The surface we are looking at is mostly helical: a patch of nonpolar side chains, with a loop running alongside and charged residues around it. It belongs to an antibiotic biosynthesis monooxygenase family protein from an unclassified Frankia, and the binder that covers it is a nanobody of 126 residues.

Here is the target: MLAVMRLRVPVGEAEAFRERAERVLAALAGERGYRWARLGRAVDDSGLWVITSEWDGAGAWRRAVSAFAVRLELTPLMVYAVDEPGAFEVLLAHDGVAGAVRRASDLA

And here is the starting nanobody: QVQLVESGGALVQPGGSLRLSCAASGFSISDSLVRWYRQAPGKEREWVAAIMSDTSFTTYEDSVKGRFTISRDDARNTVYLQMNSLKPEDTAVYYCAAQQLRHNSDENPFFTDKHWGQGTQVTVSS

Predicted complex (target, then binder):
């Protein structure tokens, strides 16, 4: 399951945001079913950020964001959150070592 | 029934102040993300200020930062927007919107559906 959270952050708040986002990524990494996470910023829009992560399934993601350690760091960032769909099935994954892997849809 | 009611919009002179209220019923603002938006005639609705009520964390659009202050009163289940040093470009209908954050691990953890108020008119004119 791929989680994508878009965040609109005013330029003057970017440093404090980045520091908390780093703690969010650290907290996510301690949760069961975690695979990886990334913090990114839009190349052509310095106010638009993304936190993306991959999980063993939607259940793992939901439990992770509800965990106290994650919610402590994540909840304040929700003031920046863009209201768009952020939960995606991973139907095909490709990495440079293992190559392409198809995954069955849980939704069909 | 979830409801948001804005109040406090008025006609004011440039440099004046207003305080807008967003009163909630049917849910608690203490667990909610509450945002103020505004829409000037013929323009898109734009974000103005936000408060994450359970942490009291706030953020503002750059054009209002230092002039507007968002706050809450949990006892009255109400969020406020204090608007100082008002300018003609602040003229708009102001809307509040709320989303409750889900805390249950078996559901989407980010947002419930967004609930909107009906808006309150702010006019800044000499």
């Amino acid at each position: 399951m791929l989680a994508v959270m878009r965040l609109r952050v005013p330029v003057g708040e970017a440093e404090a945001f980045r520091e908390r986002a780093e703690r969010v990524l650290a907290a996510l990494a301690g949760e069961r079913g975690y695979r990886w996470a990334r913090l990114g910023r839009a190349v052509d829009d310095s106010g638009l950020w993304v936190i993306t992560s991959e999980w063993d399934g939607a259940g793992a993601w939901r439990r992770a964001v509800s965990a106290f350690a994650v919610r402590l760091e994540l909840t304040p960032l929700m003031v920046y959150a863009v209201d768009e769909p952020g939960a995606f099935e991973v139907l095909l994954a490709h990495d440079g070592v293992a190559g392409a892997v198809r995954r069955a849809s849980d939704l069909a | 029934q979830v409801q948001l009611v804005e109040s406090g919009g008025a006609l004011v002179q440039p440099g004046g102040s207003l305080r807008l209220s967003c009163a909630a019923s049917g849910f608690s603002i203490s667990d909610s993300l509450v945002r103020w938006y505004r829409q000037a005639p013929g323009k898109e609705r734009e974000w103005v200020a936000a408060i994450m009520s359970d942490t009291s964390f706030t953020t503002y659009e750059d054009s209002v930062k230092g002039r507007f202050t968002i706050s809450r009163d949990d006892a009255r289940n109400t969020v406020y927007l204090q608007m100082n040093s008002l300018k003609p470009e602040d003229t708009a209908v102001y809307y509040c919107a709320a989303q409750q954050l889900r805390h249950n691990s078996d559901e989407n953890p980010f947002f419930t559906d967004k609930h909107w108020g009906q808006g309150t008119q702010v006019t800044v004119s000499s």

Every structure, and every judgment of whether a change helps, harms or preserves binding, is computed rather than measured. Numbering runs sequentially along each chain, with no antibody scheme.

At the start, the binder's CDR1 and CDR2 loops gather around the target's V79, while CDR3 lays F110 and F111 against the target's M78. Polar contacts reach the target's E13, its D83 and the backbone of its A81. Each candidate is made from the best design so far, which we will call the baseline.

## Candidate 1

We begin with L33→F/T59→L/L101→N/S105→Y, which is predicted to bind far less tightly than the baseline. In the binder, L33 and L101 rest on the target's M78, T59 hydrogen-bonds to its E13, and S105 only grazes its R62. The variant cannot be placed reliably, so we have no new contacts to read. Leucine cannot make threonine's hydrogen bond, but any of the four changes could contribute.

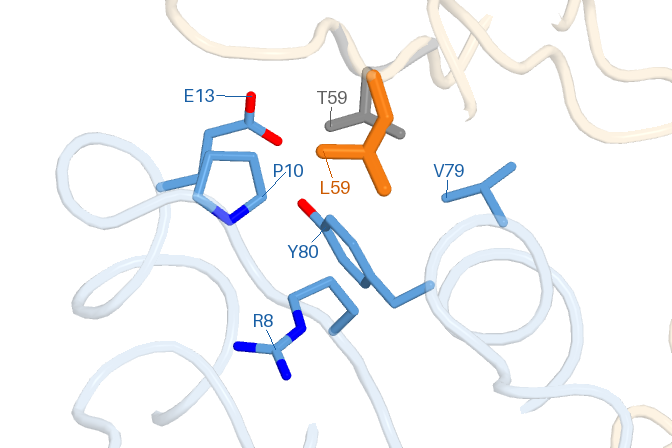
T59→L laid onto the baseline pose, with the old side chain gray, the new one orange, and target residues including E13, V79 and Y80 blue. The close-ups each come from a single predicted structure, whose polar contacts are dashed; some don't hold up in repeat predictions, and the text doesn't count them.

## Candidate 2

The R35→E/F57→R/P109→Y/F110→W variant should bind far more weakly than the baseline. The binder's R35 donates a hydrogen bond to the target's A81 backbone, which glutamate cannot do. Its F57 covers the target's P76, V79 and Y80, an unpromising place for a charge, and its P109 and F110 both grow where they already touch the target. These are only suspects, since no dependable pose emerges.

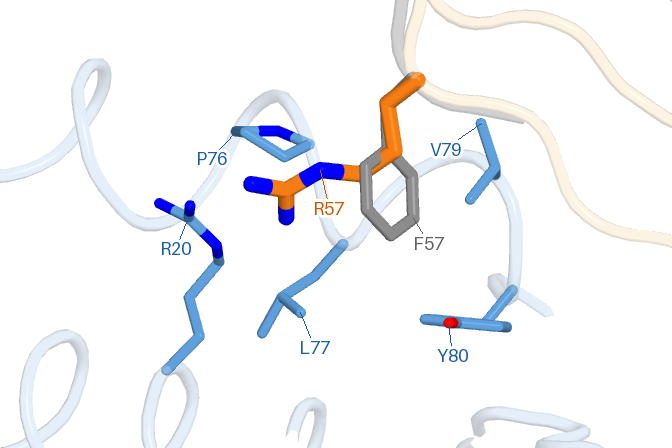
F57→R laid onto the baseline pose, near the target's R20, P76, V79 and Y80.

## Candidate 3

The computed outcome of M52→F/F57→W is a less stable complex. The binder's M52 lies on the target's T75 and V79, and F57 shares that valine. Enlarging both neighbors may crowd the helix, although the new arrangement is too uncertain to tell.

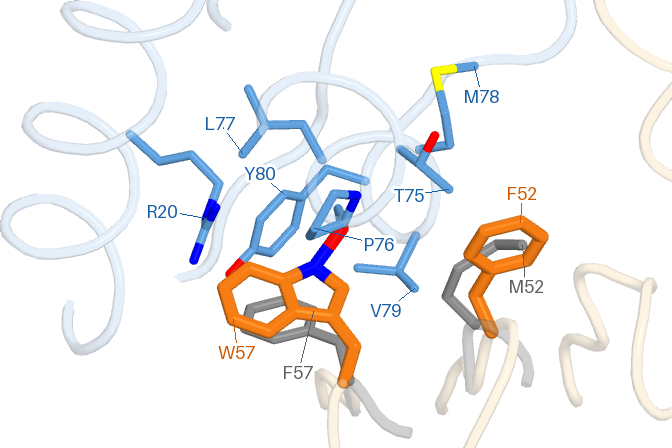
M52→F/F57→W with the target's T75, P76, V79 and Y80.

## Candidate 4

By the calculation, T59→L/F111→L appears to compromise binding severely. In the baseline, the binder's T59 bonds to the target's E13, and F111 sits against the target's M78 and A81. We get no trustworthy structure, but losing a hydroxyl and an aromatic ring could weaken both sites.

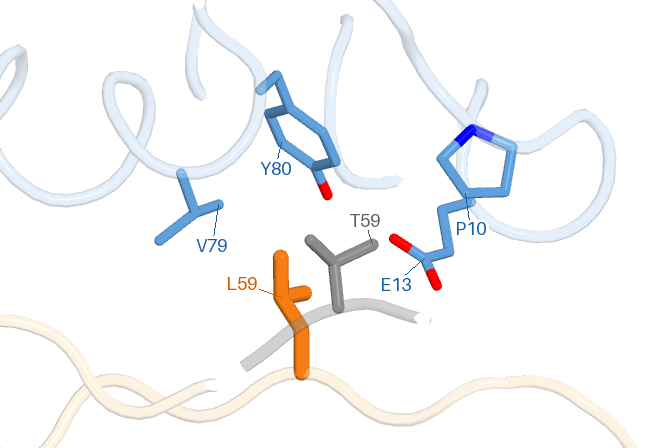
T59→L among the target's P10, E13, V79 and Y80.

## Candidate 5

The affinity of F57→R/L101→P is estimated to be far lower than the baseline's. Its pose is unresolved. Arginine again brings charge to the target's P76, V79 and Y80, while proline may bend CDR3 where leucine touched the target's M78. The starting design remains our baseline.

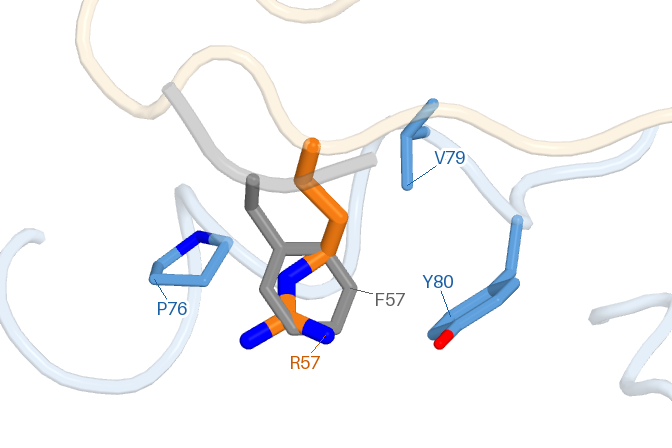
F57→R beside the target's P76, V79 and Y80.

## Candidate 6

In this model, E107→S/P109→L appears to leave the binder better at binding. Position 107 has no lasting contact before or after, and L109 gives up proline's contact with the target's V65. The gains come elsewhere: the binder's N108 reaches the target's A87, and its T55 reaches the target's T75. Perhaps the loop settles differently, but the changed residues' own contacts do not explain the result. We carry both changes forward.

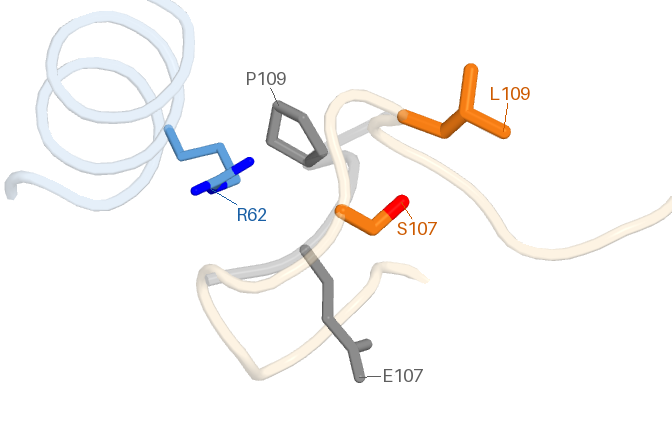
E107→S/P109→L near the target's R62, with the old binder laid onto the new pose.

## Candidate 7

Next is L33→D/F57→L/S105→G/S107→G, predicted to bind much less tightly than the new baseline. The binder's L33 and F57 both touch the target's V79, S105 now leans on the target's R62, and S107 has no regular partner. Without a reliable pose, we can only infer that aspartate is costly to bury, that leucine covers less surface, or that the glycines loosen CDR3.

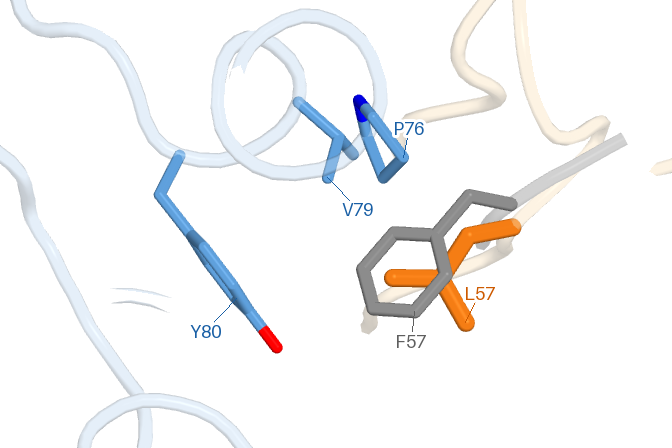
F57→L laid onto the baseline pose, with the target's P76, V79 and Y80.

## Candidate 8

The T59→M variant should bind far less tightly than the baseline. Here a single change bears the whole loss. Threonine offers a hydroxyl to the target's E13 while fitting against its V79 and Y80. Methionine is longer and lacks that hydroxyl. Its placement is uncertain, but the likely lesson is that this site needs a small hydrogen-bonding residue, which also fits both candidates with leucine here.

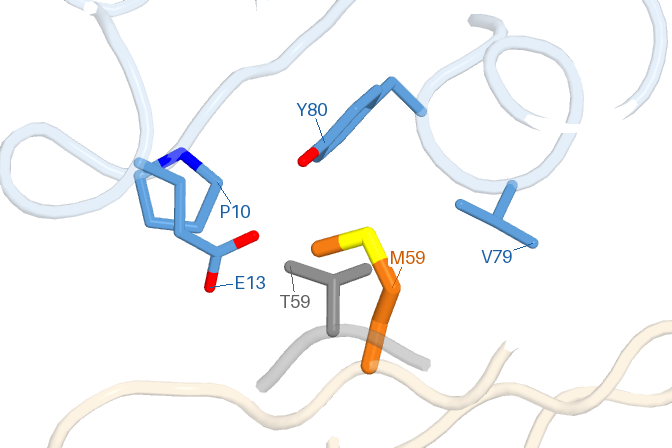
T59→M with the target's P10, E13, V79 and Y80.

## Candidate 9

For L33→F/D106→Y, the predicted outcome is a greatly destabilized complex. The binder's L33 sits on the target's V79, and D106 brushes the target's R62. The new rings cannot be located with confidence. Phenylalanine may be too bulky for position 33, though neither of its appearances so far tests it alone.

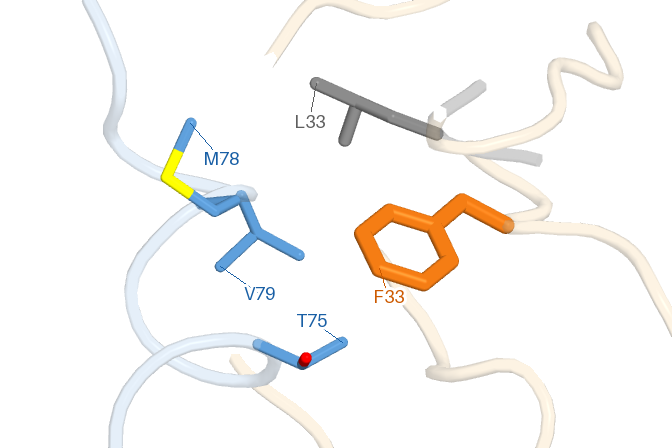
L33→F beside the target's T75, M78 and V79.

## Candidate 10

Going by the computation, F110→Y/F111→V appears to harm binding badly. The binder's F110 nestles among the target's M5, W61 and M78, and F111 also touches that M78. No clear pose follows. Tyrosine may push a hydroxyl into a greasy pocket, and valine may be too short to replace the neighboring ring.

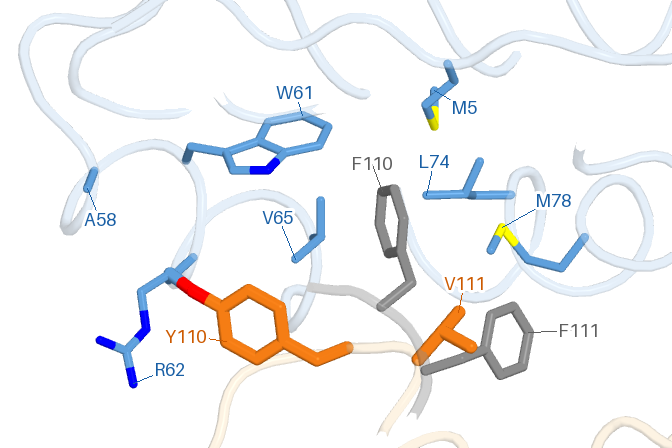
F110→Y/F111→V with the target's M5, W61, V65 and M78.

## Candidate 11

For D54→Q/T55→Y, the estimated affinity is close to the baseline's. Tyrosine rests on the target's T75 and P76, just as threonine does. Aspartate skims the target's T75, and glutamine skims that and R71, while the binder's W47 loses touch with the target's P10. This edge seems to accept larger side chains without rewarding them, and we keep neither change.

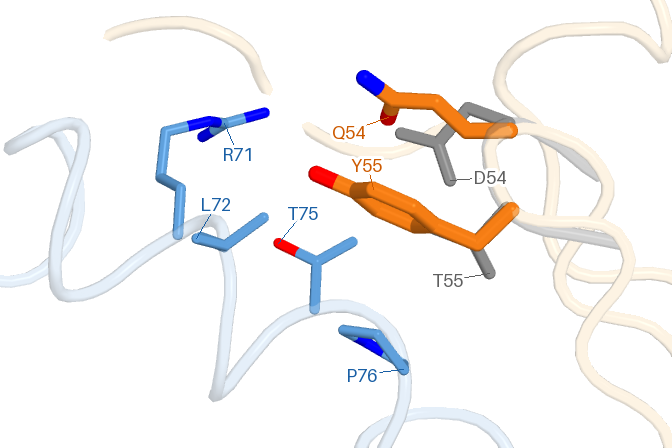
D54→Q/T55→Y near the target's R71, T75 and P76.

## Candidate 12

As modelled, R35→E/S107→E leaves the binder far worse at binding. The baseline's R35 hydrogen-bonds to the backbone of the target's V79 and A81, and glutamate would offer a negative charge to those carbonyl oxygens. That is the likelier problem, but the variant has no settled pose, and restoring glutamate at the binder's position 107 also undoes part of candidate 6.

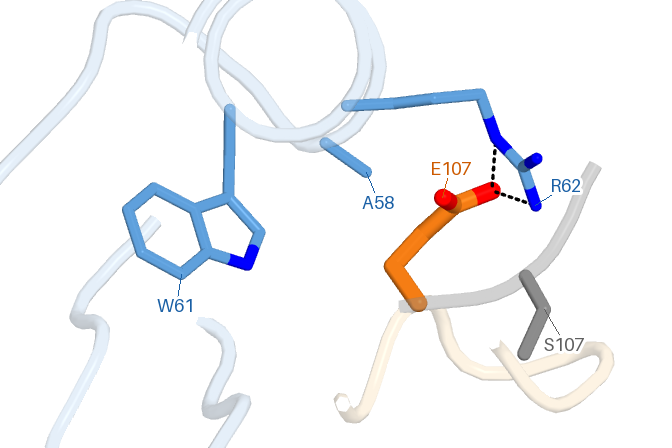
S107→E with the target's A58, W61 and R62.

## Candidate 13

Now take N108→W/K114→Y, which is predicted to bind less tightly than the baseline. The binder's N108 touches the target's A87, whereas K114 has no persistent contact in this baseline. With no credible structure for the variant, the contacts leave the loss unexplained.

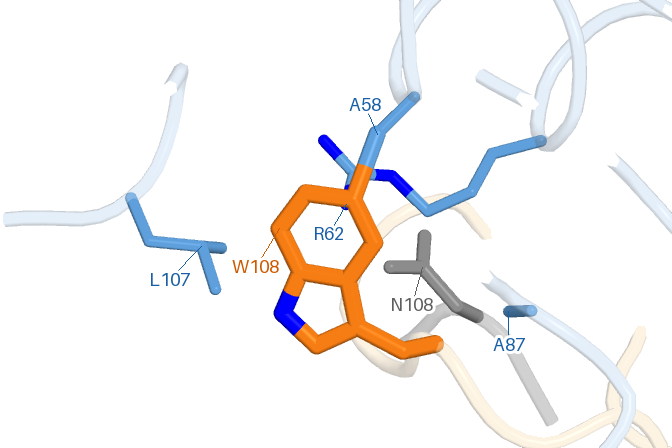
N108→W near the target's A58, R62 and A87.

## Candidate 14

The F57→W/N108→W variant should bind about as well as the baseline. The binder's W57 keeps phenylalanine's contacts, adds the target's A16 and R20, and hydrogen-bonds to its Y80. W108 spreads from the target's A87 onto M1, A58 and R62. Notice that more contact need not improve the prediction, perhaps because fitting large rings has its own cost. The baseline stays.

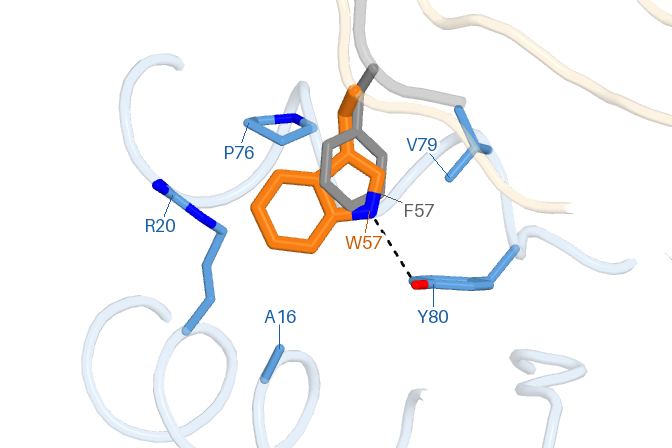
F57→W among the target's A16, R20, P76, V79 and Y80.

## Candidate 15

The modelled outcome of N108→V is a more stable complex. Valine keeps asparagine's contact with the target's A87, adds M1, A58, W61 and R62, and gains a backbone hydrogen bond with that W61. Elsewhere, CDR3 picks up the target's R71 and T75, while some contacts lapse, including the bond from the binder's Q99 to the target's D83. Tryptophan reached much the same surface without engaging W61, so a compact nonpolar residue may seat the loop better. V108 joins the baseline.

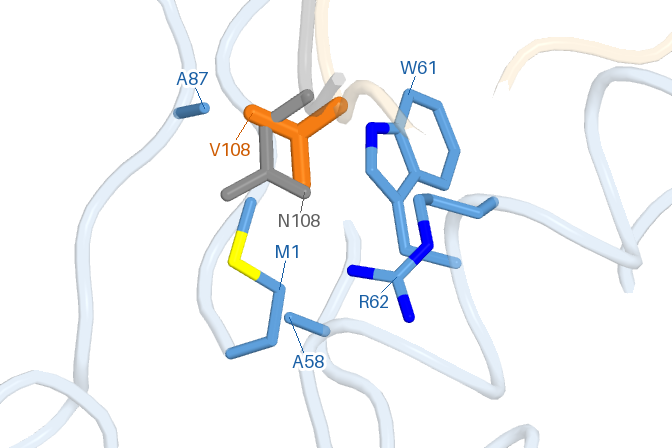
N108→V with the target's M1, A58, W61, R62 and A87.

## Candidate 16

In the calculation, M52→V/F57→M/H103→L/F110→L appears to boost binding. In CDR2, V52 keeps the target's T75 and V79 and adds P76 and M78, while M57 covers the same residues as phenylalanine. In CDR3, histidine hardly reached the target's R71, but L103 lies against R71 and T75 and makes a backbone hydrogen bond with the target's S66.

The baseline's F110 has by now shifted toward the target's R71, L74 and T75. L110 instead occupies the target pocket of M5, W61, V65 and M78, and the binder's Q99 regains its bond to the target's D83. These nonaromatic side chains may fit the helices more closely, though we cannot credit any one. All four go forward.

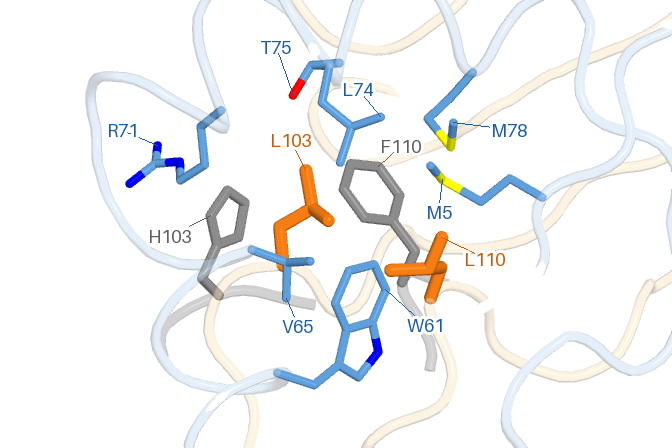
H103→L/F110→L with the target's M5, W61, V65, R71, T75 and M78.

## Candidate 17

With R35→V/M57→L, affinity is estimated to fall far below the baseline's. Valine cannot reproduce arginine's hydrogen bonds to the target's V79 and A81 backbone, and branched leucine may suit the target's P76, V79 and Y80 less well than methionine. The pose is undetermined, but a lost backbone bond would fit both glutamate candidates at position 35 too.

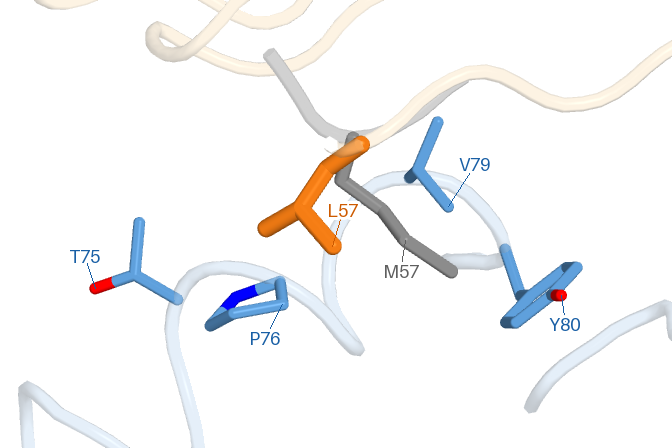
M57→L laid onto the baseline pose, beside the target's T75, P76, V79 and Y80.

## Candidate 18

The model suggests that S53→V/S105→E makes the nanobody better at binding. The old serines make only glancing contact, S53 with the target's T75 and S105 with its R62 and S66, and neither replacement holds a contact. However, the binder's L103 gains the target's L74 and D106 settles on the target's R62, while a few contacts go, including R35's bond to the target's V79. The benefit is presumably indirect, through loop shape or added negative charge near the target's arginines. We keep both changes.

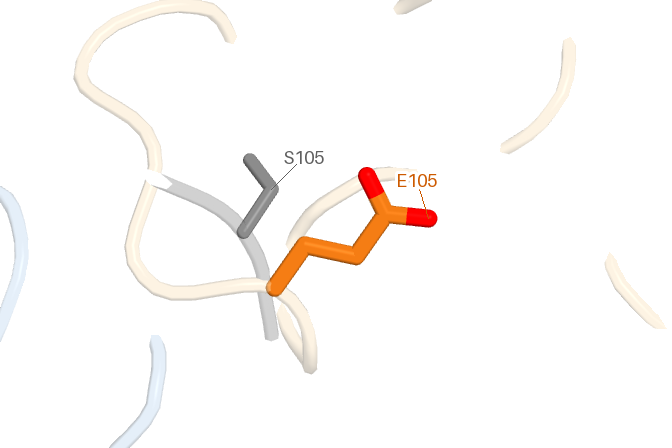
S105→E, with no target residue close enough to be drawn.

## Candidate 19

We turn to D54→S/Q99→N, predicted to bind more tightly than the baseline. Serine just reaches the target's T75, where aspartate had no stable contact. Asparagine preserves glutamine's hydrogen bond to the target's D83 with a shorter side chain, while the binder's K114 loses its salt bridge to that aspartate. These contacts offer no clear reason for the gain. Both changes are kept.

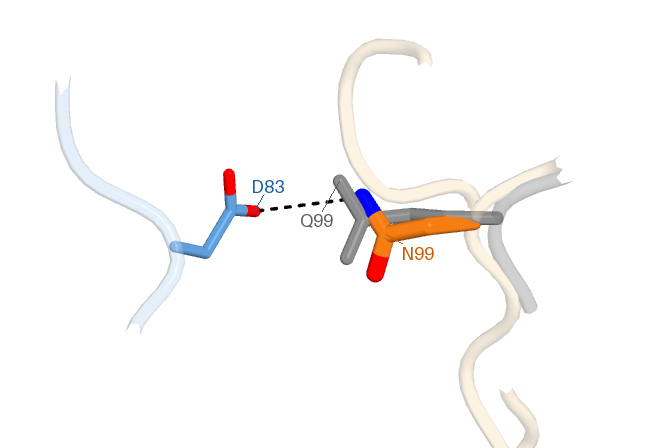
Q99→N beside the target's D83.

## What the target asks of a binder

Candidate 19 is the best design overall, with a confidently modelled interface and predicted binding far better than at the start.

Its sequence is: QVQLVESGGALVQPGGSLRLSCAASGFSISDSLVRWYRQAPGKEREWVAAIVVSTSMTTYEDSVKGRFTISRDDARNTVYLQMNSLKPEDTAVYYCAANQLRLNEDSVLLFTDKHWGQGTQVTVSS

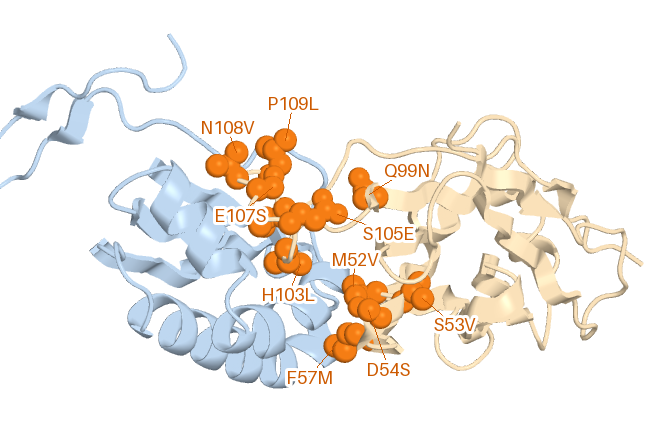
The whole final complex, with the target pale blue, the binder pale orange, and side chains that differ from the start as orange spheres.

The predictions favor a nonpolar core of moderately sized side chains. The binder's L33, V52 and M57 surround the target's V79, and its L101 and F111 cover the target's M78. Its V108 and L110 meet the surface around the target's W61, while L103 lies along the target's R71 and L74. Of the gains, only valine at 108 is isolated by a single change.

Around that core, they favor specific polar partners: a small hydroxyl-bearing residue at binder position 59 for the target's E13, and arginine at 35 for the target's A81 backbone. The final model also pairs the binder's N99, K65 and D106 with the target's D83, E13 and R62, respectively.

They argue most directly against replacing the binder's T59 with a longer nonpolar residue. From combined changes, they also caution against removing R35, putting charge at 33 or 57, enlarging the ring at 110, or shrinking F111. Added aromatic bulk is at best neutral in these candidates, so the favored approach is to preserve the polar anchors and fill the space between them with compact, well-fitting nonpolar side chains.